# Nanobody substitutions against a pistil-specific extensin-like protein

The target is a pistil-specific extensin-like protein from flowering plants (Mesangiospermae), possibly a single domain of it. The site lies across several strands and their adjoining loops, mixing hydrophobic, aromatic and charged side chains.

Target sequence: PPTPTLPPRSFVAVQGVVYCKSCKYVGIPTLLGASPLSGAVVELKCKSSKIKEVLLTTTDKHGYFFVMAPKTVTSYGAHKCRISLVSSRLKKCKKATNLNFGAVGSPLFNPVPLTIGKLPYLIYSVGPFAFEAEKKCYPY

Starting nanobody: EVQLVESGGGLVQTGDSLRLSCAASGSTVGDYNTAWFRQAPGKQRELVARVFKNDLEGYADFAKVRFTISRDTAKQTVYLQMSSLRPEDTAVYYCAVERGIVTYWGQGTQVTVSS

The two are predicted to dock like this:
Amino acid sequence: PPTPTLPPRSFVAVQGVVYCKSCKYVGIPTLLGASPLSGAVVELKCKSSKIKEVLLTTTDKHGYFFVMAPKTVTSYGAHKCRISLVSSRLKKCKKATNLNFGAVGSPLFNPVPLTIGKLPYLIYSVGPFAFEAEKKCYPY
Amino acid sequence: EVQLVESGGGLVQTGDSLRLSCAASGSTVGDYNTAWFRQAPGKQRELVARVFKNDLEGYADFAKVRFTISRDTAKQTVYLQMSSLRPEDTAVYYCAVERGIVTYWGQGTQVTVSS
Repeated sequence: PPTPTLPPRSFVAVQGVVYCKSCKYVGIPTLLGASPLSGAVVELKCKSSKIKEVLLTTTDKHGYFFVMAPKTVTSYGAHKCRISLVSSRLKKCKKATNLNFGAVGSPLFNPVPLTIGKLPYLIYSVGPFAFEAEKKCYPY
Repeated sequence: EVQLVESGGGLVQTGDSLRLSCAASGSTVGDYNTAWFRQAPGKQRELVARVFKNDLEGYADFAKVRFTISRDTAKQTVYLQMSSLRPEDTAVYYCAVERGIVTYWGQGTQVTVSS
């Protein structure tokens, strides 16, 4: 009998959560006291040999985002993809942090297979990510 | 808080069909991803199917032919239609709602498939 074959190719989707950090902890990599951040813009960027694939998505009222990569991106190319923070709509919470590589770009982790629309997907997870205030808040 | 109540489980025979229901509180269905998981004795809980808030449906490989997830936002109910049941489908089935990093679980409904 033949040797084992490579795993089948799957399409790629990515999910994650974005928070607004408590202003008490500006500059400290913690989510203590953080709240979900609605309306944060995140970018999925995947490099191919010809062109760069870029998609934007926004977080919902619970800080969650879900983005399906273009069909030109498969699981074998997932290592060429990064998720990064772009912007926040919340005035008090506009500075991207590098928690879980959100500022520089996170690789994709922990794929879970799901069949969506009769197509095989791997759903990757990233984060959680966070924005923070420009300055630490004071008790007085 | 989200409250979830599953129903429709029971004892059935190999080859039977069964429809599970999950009643959700408030305006939960439609605003969040909702899912069915199952847990057999001695095994870890595993995803069966998920319906995303944008109405896409995702299935685990073992479920993609025999099971269908659906929802009715007017009735705030999520369904799992199971067909061609096998003894290995015996498990407690849990309804789940995913809200940010928090997952809300129902109490579960037992499905037992006899030979």

Numbering is sequential along each chain rather than by an antibody scheme. All structures and effects here are computed, with the predicted interface judged in place of any measurement. Each trial modifies the baseline, the best design so far, and substitutions always refer to the nanobody.

## Trial 1

With p.Gly58Ala in CDR2 and p.Ile101Leu in CDR3, predicted affinity is essentially unchanged. Ala58 rests against target Leu114 and Ile116, which glycine only grazes, but binder Phe52 loses contact with both. Leu101 keeps target Val17 and trades Tyr19 for Pro128. Hydrophobic contact seems merely redistributed, and neither substitution is kept.

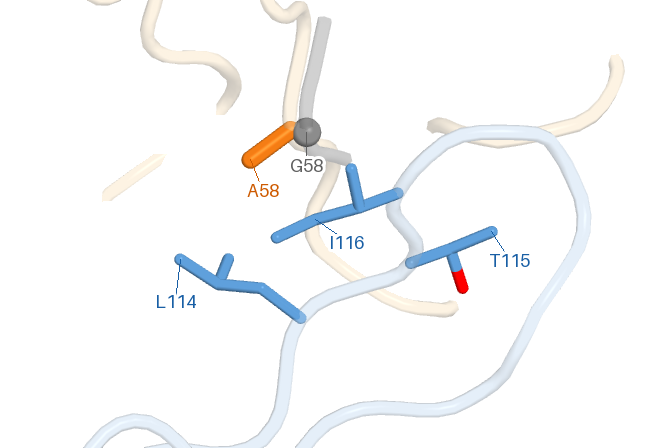
Close-up of p.Gly58Ala by target Leu114, Thr115 and Ile116, with the old side chain gray, the new one orange and target residues blue. Dashes in these pictures mark polar contacts in a single prediction; the text follows the consensus of the predictions, so the two can differ.

## Trial 2

The CDR2 substitution p.Arg50Met is predicted to diminish binding sharply. Arg50 only brushes target Leu114, yet the methionine variant cannot be placed reliably. So light a contact does not explain the loss; arginine may support the surrounding binder structure.

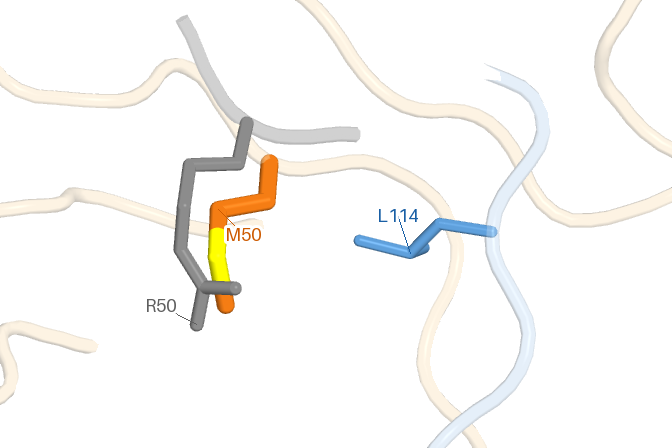
Position 50 in p.Arg50Met, with target Leu114.

## Trial 3

After p.Tyr59Arg in CDR2, the nanobody is less likely to bind, by the model. Both residues form a backbone-to-backbone hydrogen bond with target Thr115. Since that bond survives, the loss presumably involves the side chain, whose ring may help hold this segment in position.

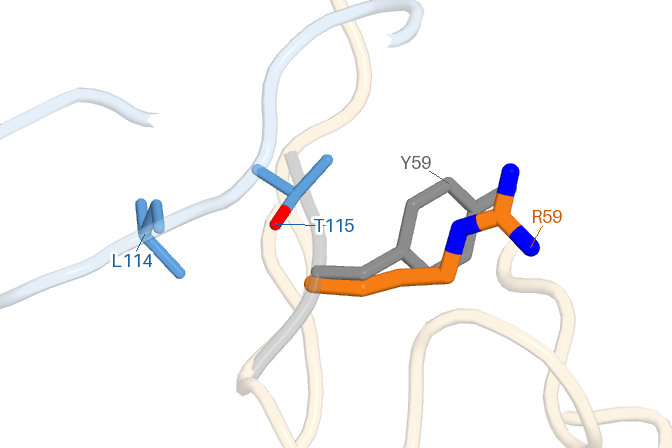
The p.Tyr59Arg substitution beside target Leu114 and Thr115.

## Trial 4

In CDR3, p.Gly100Ser makes no appreciable difference to predicted binding. Glycine skims target Val17 and His62, whereas serine settles against Val17. Elsewhere, binder Arg50 closes on target Leu114 and binder Arg99 leaves target His62. A small side chain evidently fits, but the baseline stands.

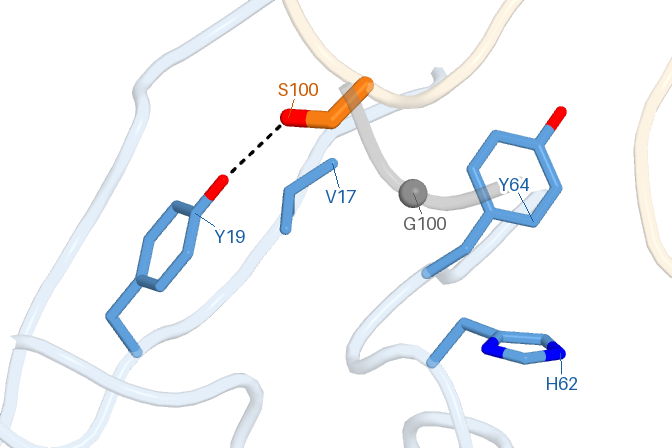
Close-up of p.Gly100Ser with target Val17, Tyr19, His62 and Tyr64.

## Trial 5

Introducing p.Gly58Tyr gives a large predicted loss. Gly58 lies close to target Leu114, Thr115 and Ile116, and with tyrosine there the model finds no convincing complex. A gap that accepts alanine is probably too narrow for an aromatic ring.

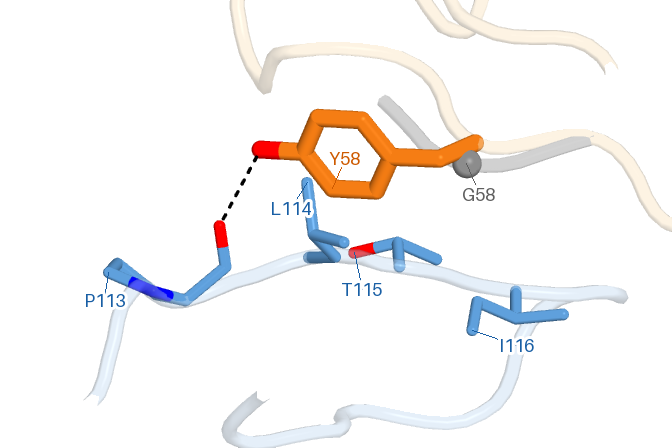
The p.Gly58Tyr substitution near target Pro113, Leu114, Thr115 and Ile116.

## Trial 6

Pairing p.Leu56Ile with p.Gly58Ala in CDR2 leaves predicted affinity about level. Ile56 keeps target Ile116 but gives up Met68. Ala58 again meets Leu114 and Ile116 while binder Phe52 loses them, suggesting that these two positions compete for one surface. The pair is not carried forward.

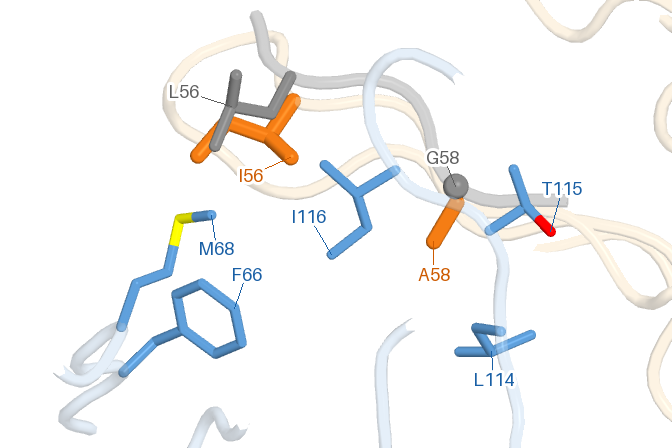
Close-up of p.Leu56Ile and p.Gly58Ala with target Phe66, Met68, Leu114 and Ile116.

## Trial 7

The variant carrying p.Gly58Leu and p.Tyr59Ser is predicted to bind much more weakly. Its placement is uncertain, including the backbone bond from position 59 to target Thr115. Leucine may crowd the gap at 58 and serine removes the ring at 59, but this trial cannot separate the two.

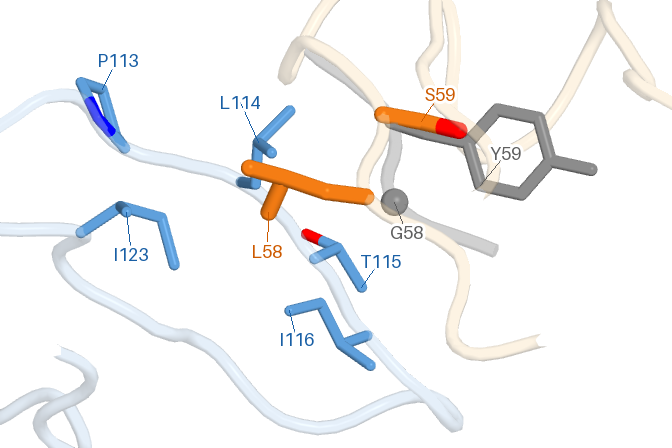
The p.Gly58Leu and p.Tyr59Ser variant laid onto the baseline pose, near target Leu114, Thr115 and Ile116.

## Trial 8

Predicted affinity decreases with p.Leu56Phe. Phenylalanine touches target Met68 and Ile116 just as leucine does, with small contact shifts in CDR1 and CDR3. The contacts offer no clear cause, though a rigid ring may fit this hydrophobic patch less well than a branched aliphatic chain.

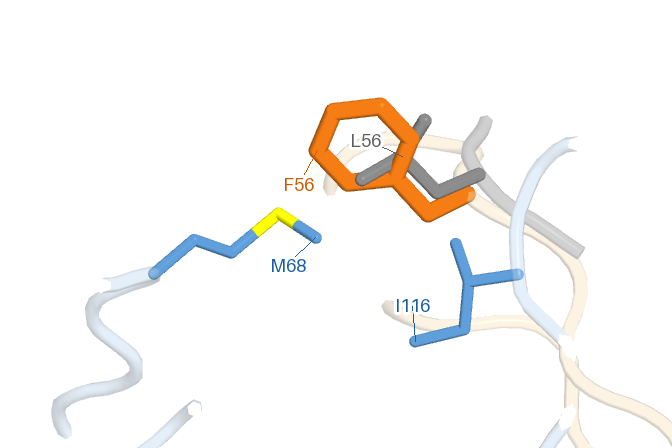
Position 56 in p.Leu56Phe, with target Met68 and Ile116.

## Trial 9

Together, p.Glu57Asp and p.Tyr59His in CDR2 make the nanobody far less likely to bind, by the model. In the baseline, Glu57 lightly touches target Thr115, Ile116 and Gly117, while Tyr59 bonds to the Thr115 backbone. The variant has no dependable binding arrangement, and either the shorter acid or the smaller ring could be responsible.

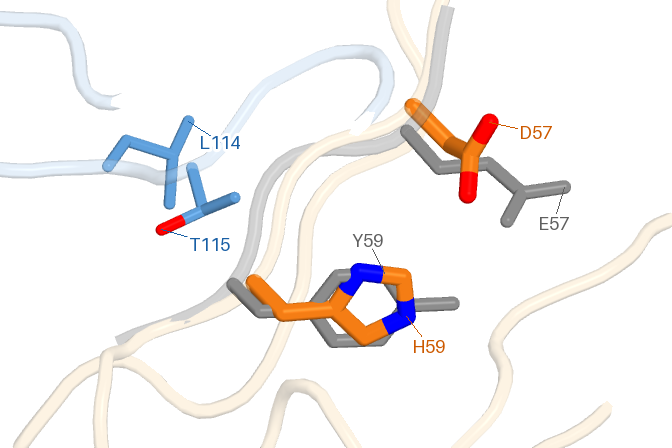
Close-up of p.Glu57Asp and p.Tyr59His with target Leu114 and Thr115.

## Trial 10

Combining p.Tyr32His in CDR1 with p.Gly100Gln is predicted to boost binding. His32 preserves the contact with target His62. Gln100 reaches much farther than glycine, lying against target Val17 and Pro36 and hydrogen bonding to the His62 backbone. Nearby, binder Arg99 leaves His62, and Ile101 shifts from target Val17 to Pro128.

Glutamine's length and amide could explain a benefit that serine does not provide, although neither substitution is tested alone. Both enter the baseline.

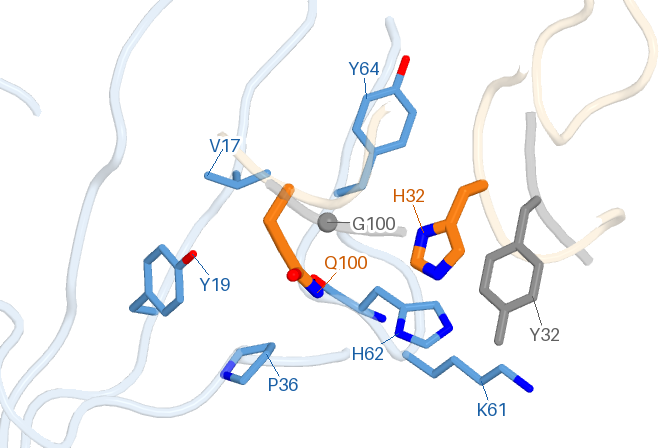
The p.Tyr32His and p.Gly100Gln substitutions with target Val17, Pro36 and His62.

## Trial 11

A steep predicted loss follows p.His32Phe with p.Tyr59Ile. Phe32 still meets target His62 and Ile59 keeps the backbone bond, but binder framework residue Lys64 loses target Thr115. Given the arginine result, removing Tyr59 is the likelier cause, though Phe32 may contribute.

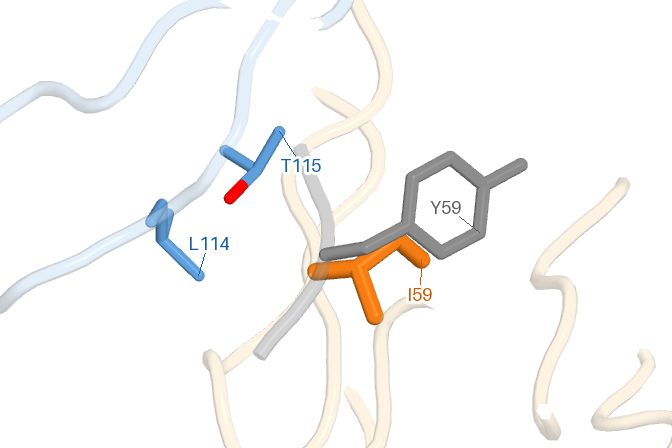
Close-up of p.Tyr59Ile beside target Leu114 and Thr115.

## Trial 12

With p.Arg99Gln and p.Val102Thr in CDR3, the nanobody is predicted to bind about as tightly as the baseline. Neither position holds a persistent target contact before or after, which probably explains the tolerance. Neither substitution is retained.

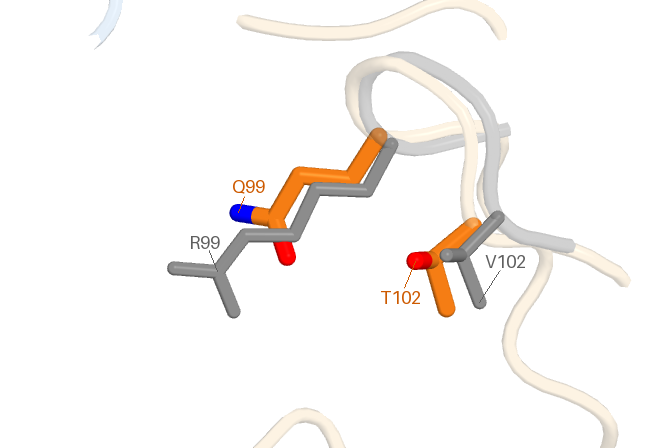
The p.Arg99Gln and p.Val102Thr substitutions, with no target residue close enough to draw.

## Trial 13

Predicted affinity holds steady under p.Asp31Glu in CDR1. The longer acid maintains the salt bridge to target Lys61 and adds a hydrogen bond to His62. That bond may do little more than replace one to water, and Asp31 stays.

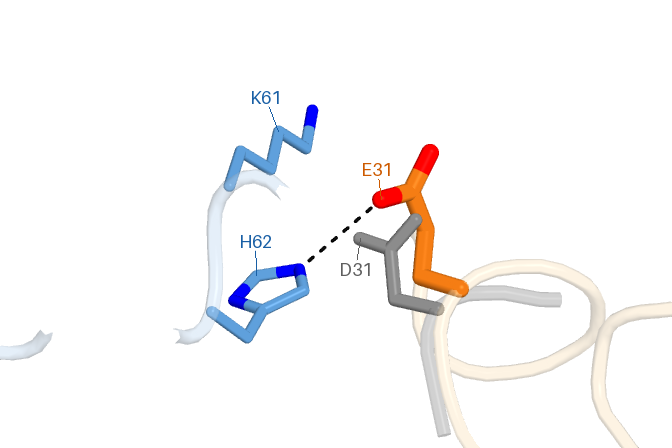
Position 31 in p.Asp31Glu, with target Lys61 and His62.

## Trial 14

On its own, p.Tyr59Ser causes a large predicted loss. Serine has the backbone atoms needed to bond with target Thr115, yet no reliable complex emerges. The tyrosine side chain therefore appears to matter, and its removal could account for trial 7 without any crowding by Leu58.

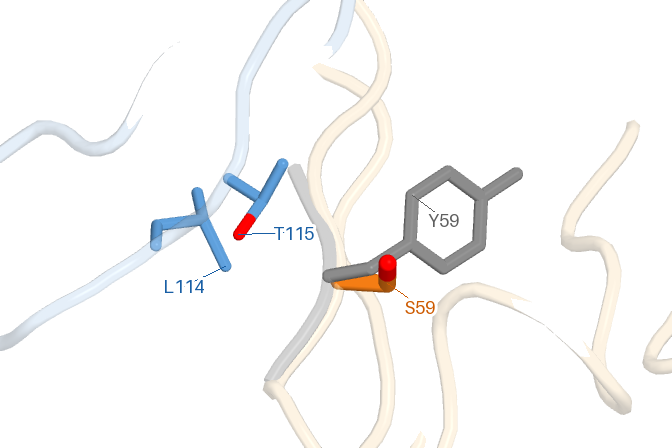
The p.Tyr59Ser substitution next to target Leu114 and Thr115.

## Trial 15

Predicted affinity decreases greatly with p.Asn33Glu in CDR1 plus p.Arg50Leu. The baseline has Asn33 hydrogen bonded to target Tyr64 and Arg50 at the edge of Leu114, whereas the variant's position is unresolved. Replacing Arg50 is already costly in trial 2, so the effect of glutamate remains unclear.

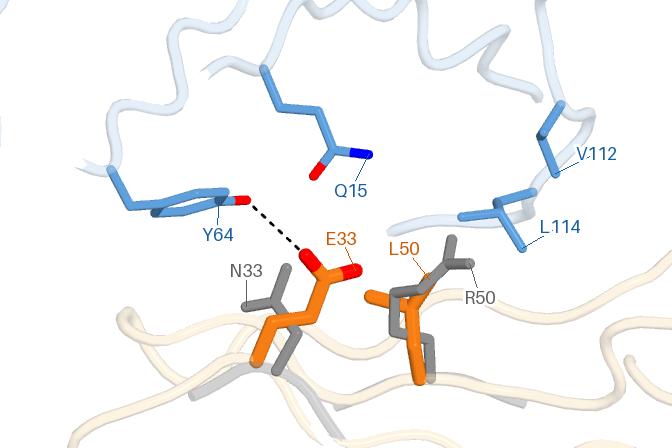
Close-up of p.Asn33Glu and p.Arg50Leu with target Gln15, Tyr64, Val112 and Leu114.

## Trial 16

The single substitution p.Asn33Met is predicted to weaken binding severely. Methionine is longer and lacks the amide that bonds to target Tyr64, and the model cannot settle on a complex. This spot seems to need a compact polar side chain.

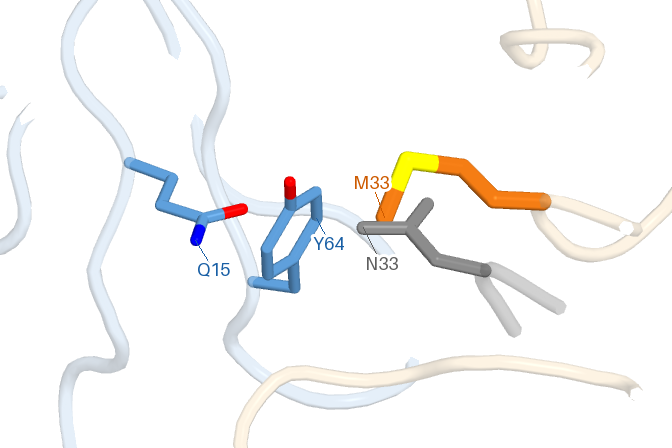
Position 33 in p.Asn33Met, with target Gln15 and Tyr64.

## Trial 17

With p.Lys53Ser in CDR2, the nanobody is predicted to bind much more tightly. Lys53 lies against target Asp60 and Tyr64 and forms a salt bridge with Asp60; serine hardly reaches either. Binder Asp31 gains contact with target His62, but the contacts alone do not explain so large a gain. Lysine may crowd the site, or cost more to desolvate than its salt bridge returns. Ser53 joins the baseline.

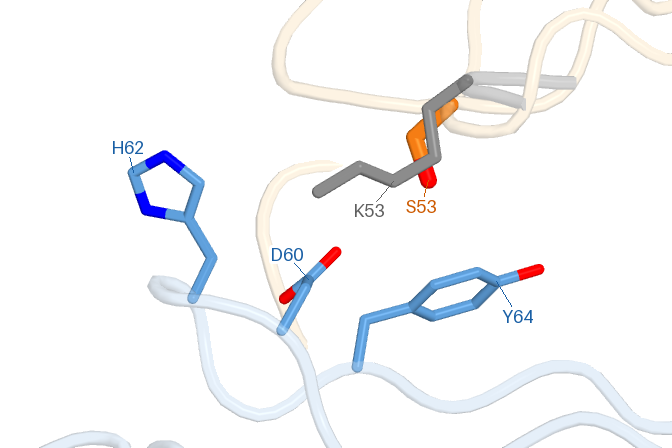
Close-up of p.Lys53Ser with target Asp60, His62 and Tyr64.

## The resulting design

The best design carries p.Tyr32His, p.Lys53Ser and p.Gly100Gln. Its interface is modelled with confidence, and it is far more likely to bind than the starting nanobody, by the model.

Final sequence: EVQLVESGGGLVQTGDSLRLSCAASGSTVGDHNTAWFRQAPGKQRELVARVFSNDLEGYADFAKVRFTISRDTAKQTVYLQMSSLRPEDTAVYYCAVERQIVTYWGQGTQVTVSS

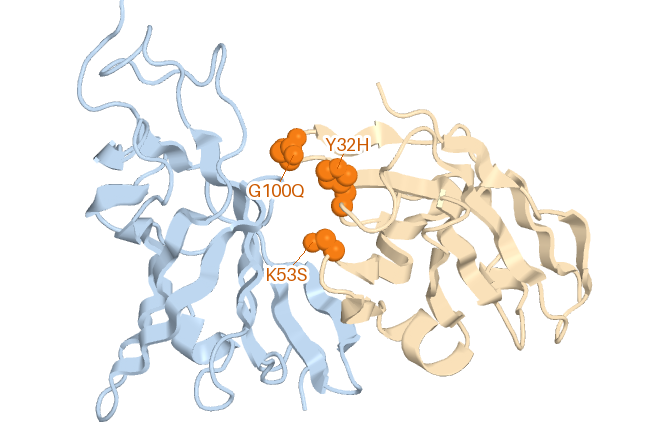
The whole final complex, with the target pale blue, the nanobody pale orange and the changed side chains as orange spheres.

## What the target wants from a binder

The predictions favor hydrophobic cover for target Phe66, Met68, Leu114, Ile116 and Ile123, supplied by binder Leu47, Phe52 and Leu56. At 56, an aliphatic chain fares better than a ring. Binder Tyr59 pairs with the backbone of target Thr115, with Lys64 alongside, and every variant replacing that tyrosine loses predicted affinity. Position 58 is best kept as glycine or alanine, and Arg50 is worth preserving despite its slight contact.

On the polar side, the predictions favor an acid at binder position 31 facing target Lys61, and Asn33 bonding to target Gln15 and Tyr64. They also favor His32 together with Gln100, both engaging target His62, with the glutamine extending over Val17, Tyr19 and Pro36. At 53, a small serine is preferred even at the price of a salt bridge.

The changes to avoid, by the model, are a bulky ring at 56 or 58, hydrophobic replacements at 33 or 50, and loss of Tyr59.